The target was phenylpyruvate tautomerase PptA, a bacterial protein of the 4-oxalocrotonate tautomerase family.

Target sequence: MAQVKIYGHKATLERNKIAISEIIHNAITQIFRIPKDKRFHRFFYLEDENFIYPSPRTDNYLIIEIHIMSGRLTTTKKDLIKRLFADFQTQLNISSVDVEIVILESPPENWGFRGLNGDDANLVYPINI

Starting minibinder sequence: GIDVTIELEANDEGIWLDAIFELDGEFKLIELYYDKKTGEFTIENGQTEDEELADKIIQAQKDIAYDYLEELNQ

Here is the predicted structure of the unmutated complex.
């Protein structure tokens, strides 16, 4: 599971919402090997007076917070970050200066979903059909 | 054959069976829910155009759910 928060200027996010969500979801599902149906994105539109950051960032400035369970390899997390920088540049012409990414990890016991703790029994059955 | 990973999660009310598999470079999901009160299965998420593959996956999910329930009753 990946819970994503996206922060930016209202005009930038409204204009690019679908593309931003697709870029993030494609990278997460391919690199973290998560099903395409499990998209959990929230957009936080900021008024200009409420979004303060130094130059050389522009009105395209985005902050992406990705909440996951701990346990993934450092290289996998770094690959996600690299993929996001590349895809924002190639697909939206948003430079790496305007993209800030934080991966926030919590241990499984700090998660709750489906009425369970995240460390409750999760039985995994690999099969071949 | 196709490799399928089935994840089982359960609480007091039901059992979720998430079948995850790769087709054409994309990870797909069939999510089956078992209601412990009614004894009924429902498909909550996911589809595939291959009905024969979907039926095999759903049957495997049901078999796993029944095995899980049987072990709880020992």
């Amino acid at each position: 599971m990946a819970q994503v928060k996206i922060y930016g200027h209202k005009a930038t996010l409204e204009r690019n919402k679908i593309a931003i969500s697709e870029i993030i979801h494609n990278a997460i599902t391919q690199i973290f090997r998560i099903p395409k149906d499990k998209r959990f994105h929230r957009f936080f539109y900021l008024e200009d007076e409420n979004f303060i950051y130094p130059s050389p960032r522009t009105d395209n400035y985005l902050i992406i917070e990705i909440h996951i369970m701990s346990g993934r390899l450092t290289t996998t997390k770094k690959d996600l970050i690299k993929r996001l920088f590349a895809d924002f540049q190639t697909q939206l012409n948003i430079s790496s200066v305007d993209v800030e990414i934080v991966i926030l990890e919590s241990p499984p016991e700090n998660w709750g979903f489906r009425g369970l703790n995240g460390d409750d029994a999760n039985l995994v059955y690999p099969i071949n059909i | 054959g196709i490799d399928v990973t089935i994840e089982l999660e359960a609480n007091d009310e039901g059992i979720w069976l998430d079948a995850i598999f790769e087709l054409d470079g994309e990870f797909k999901l069939i999510e089956l829910y078992y209601d412990k009160k009614t004894g009924e299965f429902t498909i909550e998420n996911g589809q595939t155009e291959d009905e024969e593959l979907a039926d095999k996956i759903i049957q495997a999910q049901k078999d796993i759910a029944y095995d899980y329930l049987e072990e709880l009753n020992q």

All structures and changes in binding described here came from computation, not experiment.

The first round put valine in place of the binder's Glu9 and glutamine in place of Glu31, and predicted binding weakened relative to the starting design. Both glutamates had formed salt bridges with target Arg114, and Glu9 had also rested against target Phe113, Leu116 and Asn122. The variant could not be placed reliably, so the loss of two charges around that arginine was only a plausible cause.

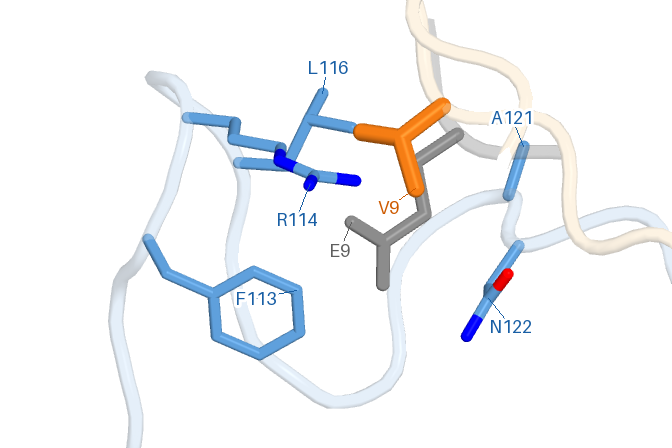
Valine (orange) in place of Glu9 (gray), with target Phe113, Arg114, Leu116 and Asn122 in blue. Each close-up shows one of several predicted models, with close polar atoms joined by dashes; some don't hold up in repeat predictions, and the text doesn't count them.

With the start still the incumbent, alanine in place of Val4, aspartate for Glu9, threonine for Ala10 and leucine for Asp18 lowered predicted affinity. Val4 had packed against target Ile127 and Ile129, while Asp18 had paired with target Lys38 and Arg114. No dependable structure emerged, but both hydrophobic packing and charge pairing probably suffered.

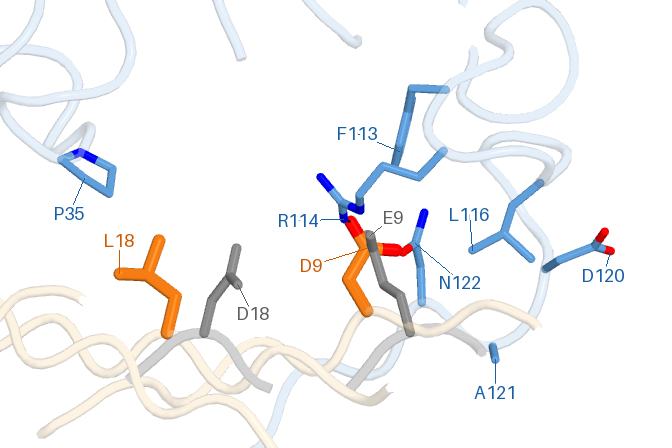
Aspartate in place of Glu9 and leucine in place of Asp18, with target Pro35, Arg114 and Leu116.

Round three introduced tryptophan in place of both Thr5 and Asn11, tyrosine for Trp16 and asparagine for Phe27, and the design was predicted to bind worse. In the incumbent, Asn11 hydrogen-bonded to the backbone of target Arg114, Trp16 lay against that same residue, and Phe27 leaned on target Arg33. The new binding mode was uncertain, and any of these contacts might have been disturbed.

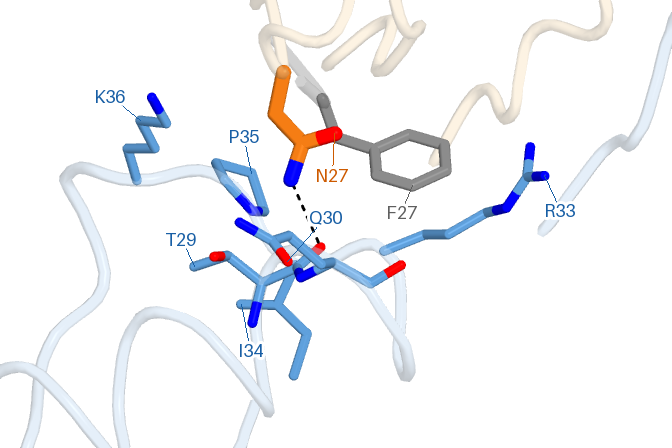
Asparagine in place of Phe27, with target Arg33, Ile34, Pro35 and Lys36.

Valine in place of Ile6, with asparagine in place of Ile64, appeared to leave computed binding about the same. Val6 kept the backbone hydrogen bond to target Tyr125 and the contact with target Ile127, and Asn64 still met that tyrosine from the binder's helix. Elsewhere, Ala10 gained a backbone bond to target Ala121 while Glu9 lost its packing against target Asn122. Neither mutation was kept.

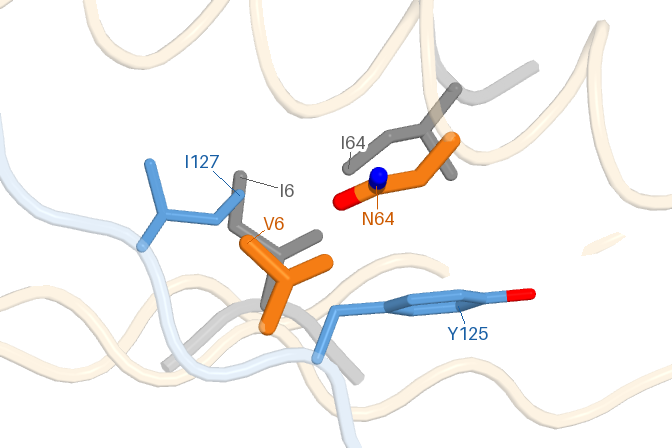
Valine in place of Ile6 and asparagine in place of Ile64, with target Tyr125 and Ile127.

Round five tried leucine in place of Ile2, proline for Thr5, asparagine for Glu9 and alanine for Phe27, and predicted binding fell below the incumbent's. No trustworthy complex resulted. The binder's first strand had paired, backbone to backbone, with target Leu123, Tyr125, Ile127 and Ile129, and proline tends to distort such strands. Losing the charge of Glu9 or the ring of Phe27 could also have contributed.

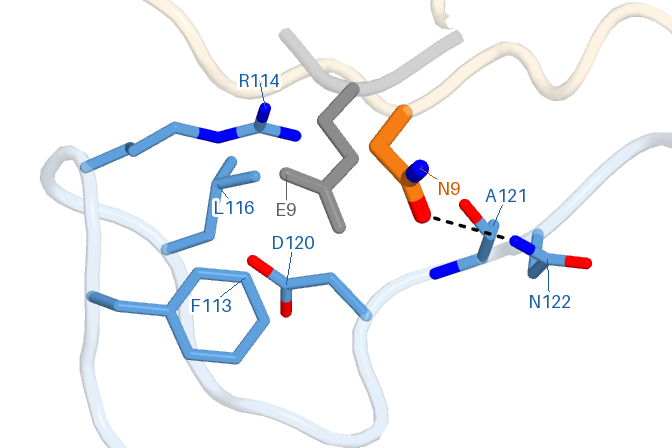
Asparagine in place of Glu9, with target Phe113, Arg114, Leu116 and Asn122.

Against the same baseline, valine in place of Ile2, tyrosine for Glu7, phenylalanine for Asn11 and arginine for Glu26 reduced expected affinity. The variant's position was unresolved, but phenylalanine could not have reproduced the side-chain hydrogen bond of Asn11. Glu26 had sat against target Lys36, where a positive charge would probably be unwelcome.

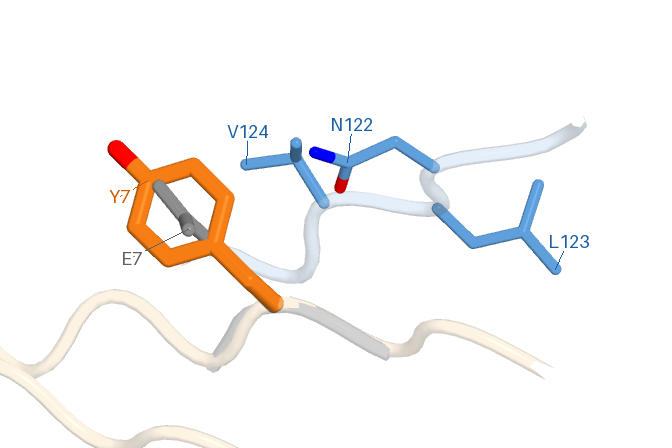
Tyrosine in place of Glu7, overlaid on the incumbent's pose, with target Asn122, Leu123 and Val124.

In round seven, leucine in place of Ile2 and valine in place of Asn45 gave a design predicted to bind better. Leu2 preserved the backbone bond to target Ile129. On the fourth strand, Asn45 had only grazed target Asp37, whereas Val45 packed against it. That contact, or valine's preference for strands, may have helped, though neither mutation was tested alone. This design became the incumbent.

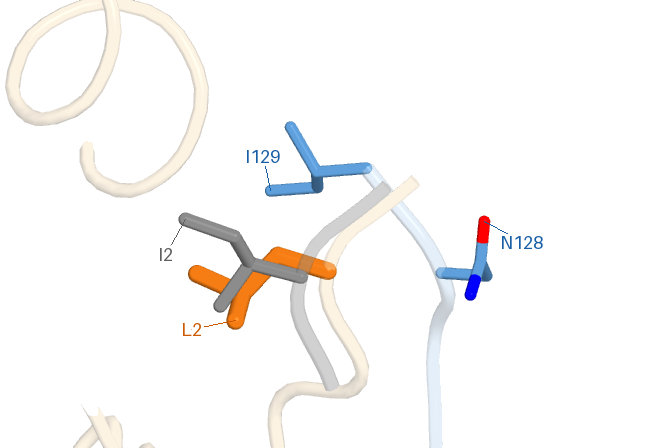
Leucine in place of Ile2, with target Asn128 and Ile129.

Tryptophan in place of both Leu2 and Asp3 appeared to impair modelled binding. Those residues had held the target's C-terminal end, Leu2 through its backbone bond to target Ile129 and Asp3 through a hydrogen bond to target Asn128. Two bulky rings may have crowded this end of the strand pair, although there was no reliable structure to confirm it.

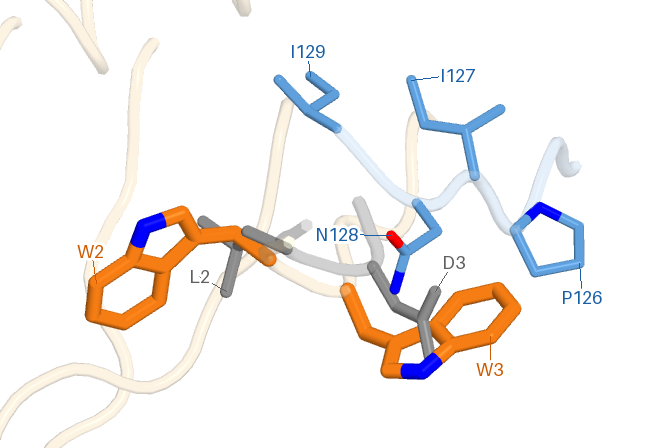
Tryptophans in place of Leu2 and Asp3, with target Ile127, Asn128 and Ile129.

Round nine put aspartate in place of Glu26 and isoleucine in place of Leu29, both on the third strand, and predicted binding improved over the incumbent. Ile29 touched target Asp37 as well as the target's Pro35 and Lys38, and Glu7 gained a hydrogen bond to target Asn122. Asp26 stayed against target Lys36, without the salt bridge in this model. Binder Asp18, Ile20 and Gln47 also lost contacts, so the interface did not clearly explain the gain. Both mutations were carried forward.

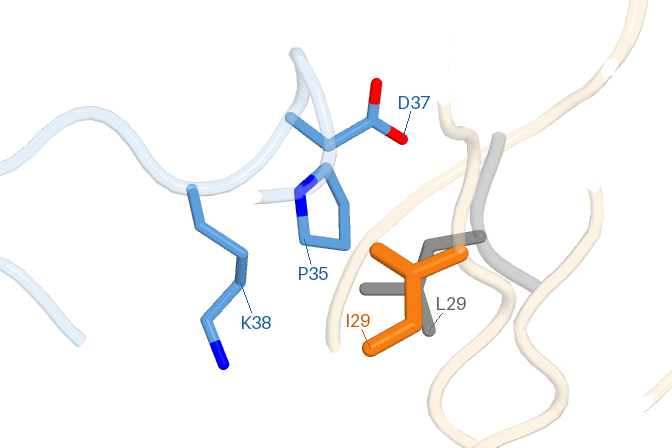
Isoleucine in place of Leu29, with target Pro35, Asp37 and Lys38.

With that design as the baseline, lysine in place of Glu7 and glycine in place of Asp26 lowered predicted affinity sharply. Glu7 had engaged target Asn122 and Val124, and Asp26 had adjoined target Lys36. No credible pose was found. Reversing one charge and deleting another may have suited this lysine- and arginine-bearing surface poorly, and glycine could have loosened the third strand.

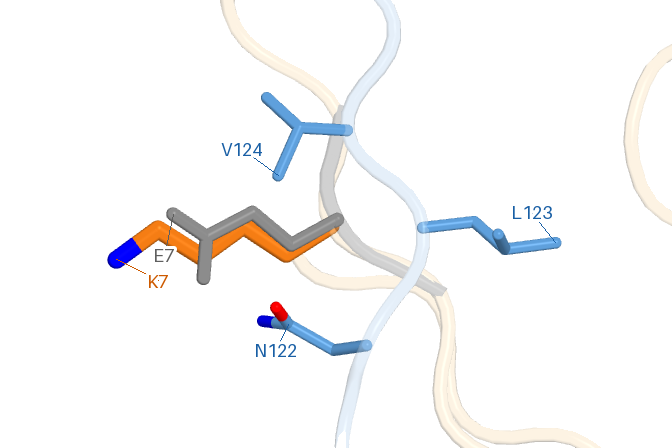
Lysine in place of Glu7, overlaid on the incumbent's pose, with target Asn122, Leu123 and Val124.

Round eleven combined valine in place of Ile6, tryptophan for Glu9, tyrosine for Lys28 and asparagine for Gly46, and the design was expected to bind better. Position 9 gave up its salt bridge to target Arg114, but the indole reached target Phe113 and Gly118 while keeping target Leu116 and Asn122. Nearby, Asn11 gained a hydrogen bond to the backbone of target Gly115 and packing against target Leu116. Ile20 regained target Pro35, although binder Glu7, Ile29 and Ile57 lost contacts.

Val6 behaved like the isoleucine it replaced, Tyr28 only brushed the target, and Asn46 made no lasting contact. The broad ring of Trp9 was therefore a plausible contributor, but its effect was not isolated. All four mutations passed into the new incumbent.

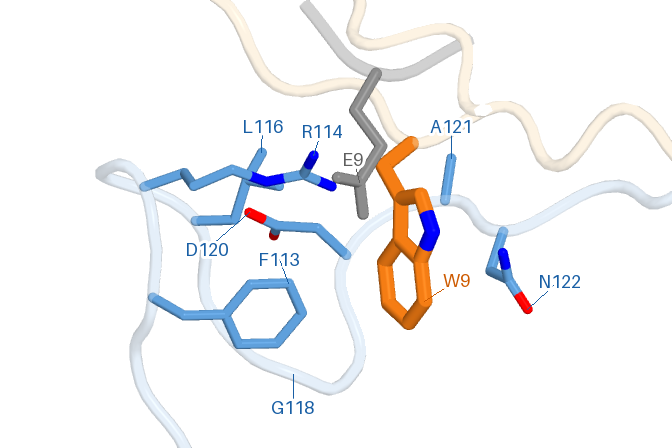
Tryptophan in place of Glu9, with target Phe113, Arg114, Leu116, Gly118 and Asn122.

Leucine in place of Phe27, with alanine in place of Glu31, appeared to weaken computed binding. Leu27 retained the contact with target Arg33 and the backbone bond to target Lys36, and added target Ile34. Ala31, however, lost the salt bridges to target Lys38 and Arg114, and binder Trp9 and Asn11 shed some of their recent contacts. The missing carboxylate seemed the likelier cause, outweighing contacts gained elsewhere.

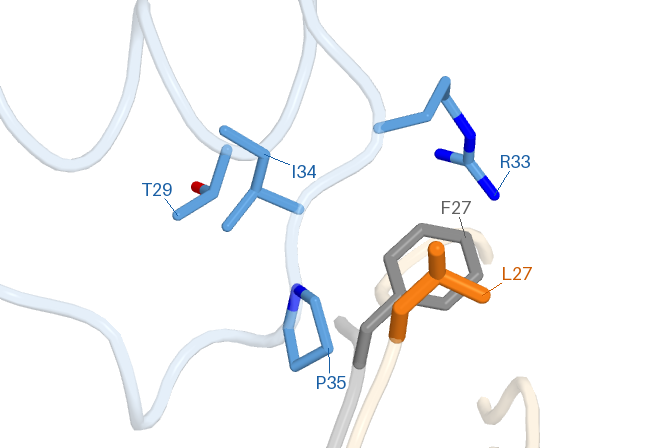
Leucine in place of Phe27, with target Thr29, Arg33, Ile34 and Pro35.

Round thirteen put lysine in place of Asp3 and alanine in place of Gly25, and predicted binding was essentially unchanged. Lys3 lost the hydrogen bond to target Asn128, while Val4 picked up target Ile129. Loop position 25 scarcely reached target Gln30 with either residue. The lost bond was apparently minor or compensated, and the incumbent stayed.

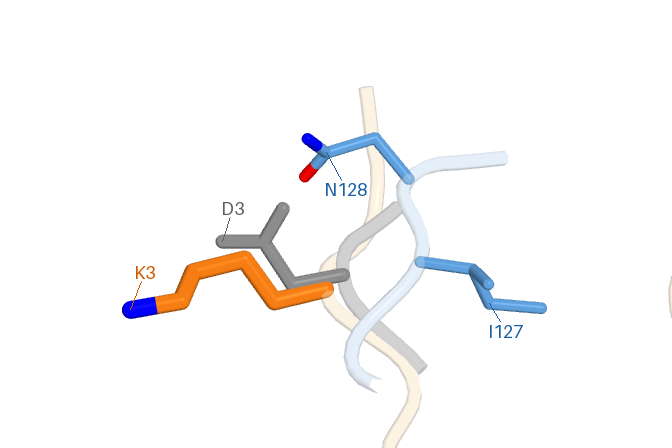
Lysine in place of Asp3, with target Ile127 and Asn128.

Relative to the incumbent, leucine in place of Ile29 and arginine in place of Glu31 greatly reduced predicted affinity. The complex could not be modelled with confidence. Leucine had fitted against target Pro35 and Lys38 in earlier designs, so suspicion fell mainly on Arg31, which put a positive charge where glutamate had bridged target Lys38 and Arg114.

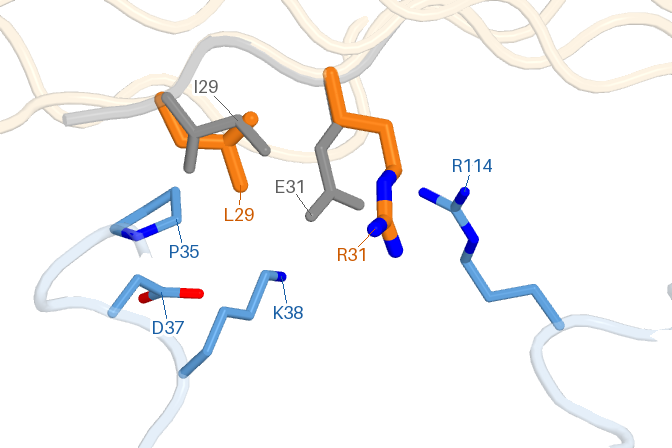
Arginine in place of Glu31 and leucine in place of Ile29, overlaid on the incumbent's pose, with target Pro35, Asp37, Lys38 and Arg114.

In round fifteen, valine in place of Ala10 and histidine in place of Tyr28 gave a design predicted to bind worse. Ala10 had extended the strand pairing through a backbone bond to target Ala121, whereas Val10 lost that bond and merely skimmed target Leu116 and Asp120. Since binder position 28 remained peripheral, the branched valine may have done the damage by displacing this end of the strand.

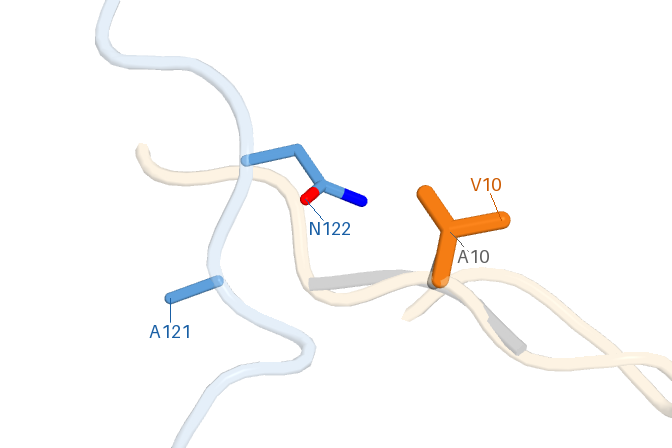
Valine in place of Ala10, with target Ala121 and Asn122.

Alanine in place of Val4, with glutamine in place of Asp18, appeared to impair predicted binding severely. Val4 had packed against target Ile127, and Asp18 had formed a salt bridge with target Arg114. As in round two, shrinking the first while neutralizing the second left no convincing complex, and their effects could not be separated.

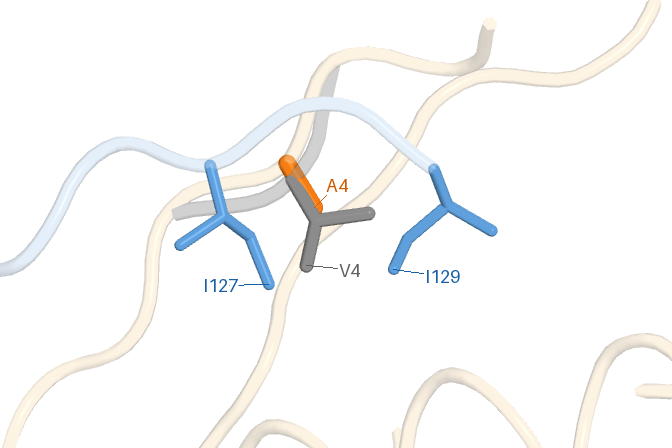
Alanine in place of Val4, overlaid on the incumbent's pose, with target Ile127 and Ile129.

The best design overall came from round eleven and carried Leu2, Val6, Trp9, Asp26, Tyr28, Ile29, Val45 and Asn46. It was predicted to bind far better than the start, with a confidently modelled interface.

Final sequence: GLDVTVELWANDEGIWLDAIFELDGDFYIIELYYDKKTGEFTIEVNQTEDEELADKIIQAQKDIAYDYLEELNQ

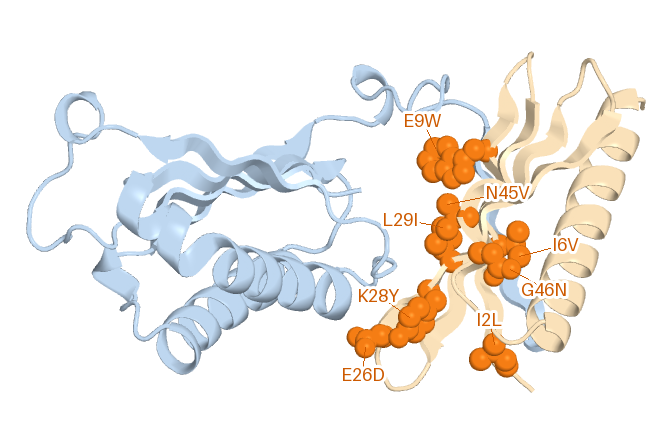
The final complex, with the target pale blue, the binder pale orange and the side chains that differ from the start as orange spheres.

The predictions favored a binder strand whose backbone, at positions 2, 4, 6, 8 and 10, paired with the target from Ile129 back to Ala121. That strand was suited by branched hydrophobic side chains at 4 and 6 against target Ile127, and by a small alanine at 10. Binder Leu8 and Ile64 covered target Tyr125, and Tyr68 covered target Leu123. The preferred design set tryptophan at 9 over target Phe113 and Leu116, with a hydrogen-bonding asparagine at 11.

They also favored carboxylates at binder positions 18 and 31 facing the target's Arg114 and Lys38 patch, and another at 26 beside target Lys36. Hydrophobic residues at binder positions 20, 27 and 29 lay along the target loop from Arg33 to Lys38. The changes to avoid, all inferred from combined mutations, were removing or reversing those negative charges, shrinking Val4, enlarging Ala10, and putting proline within the pairing strand or bulky rings at its start.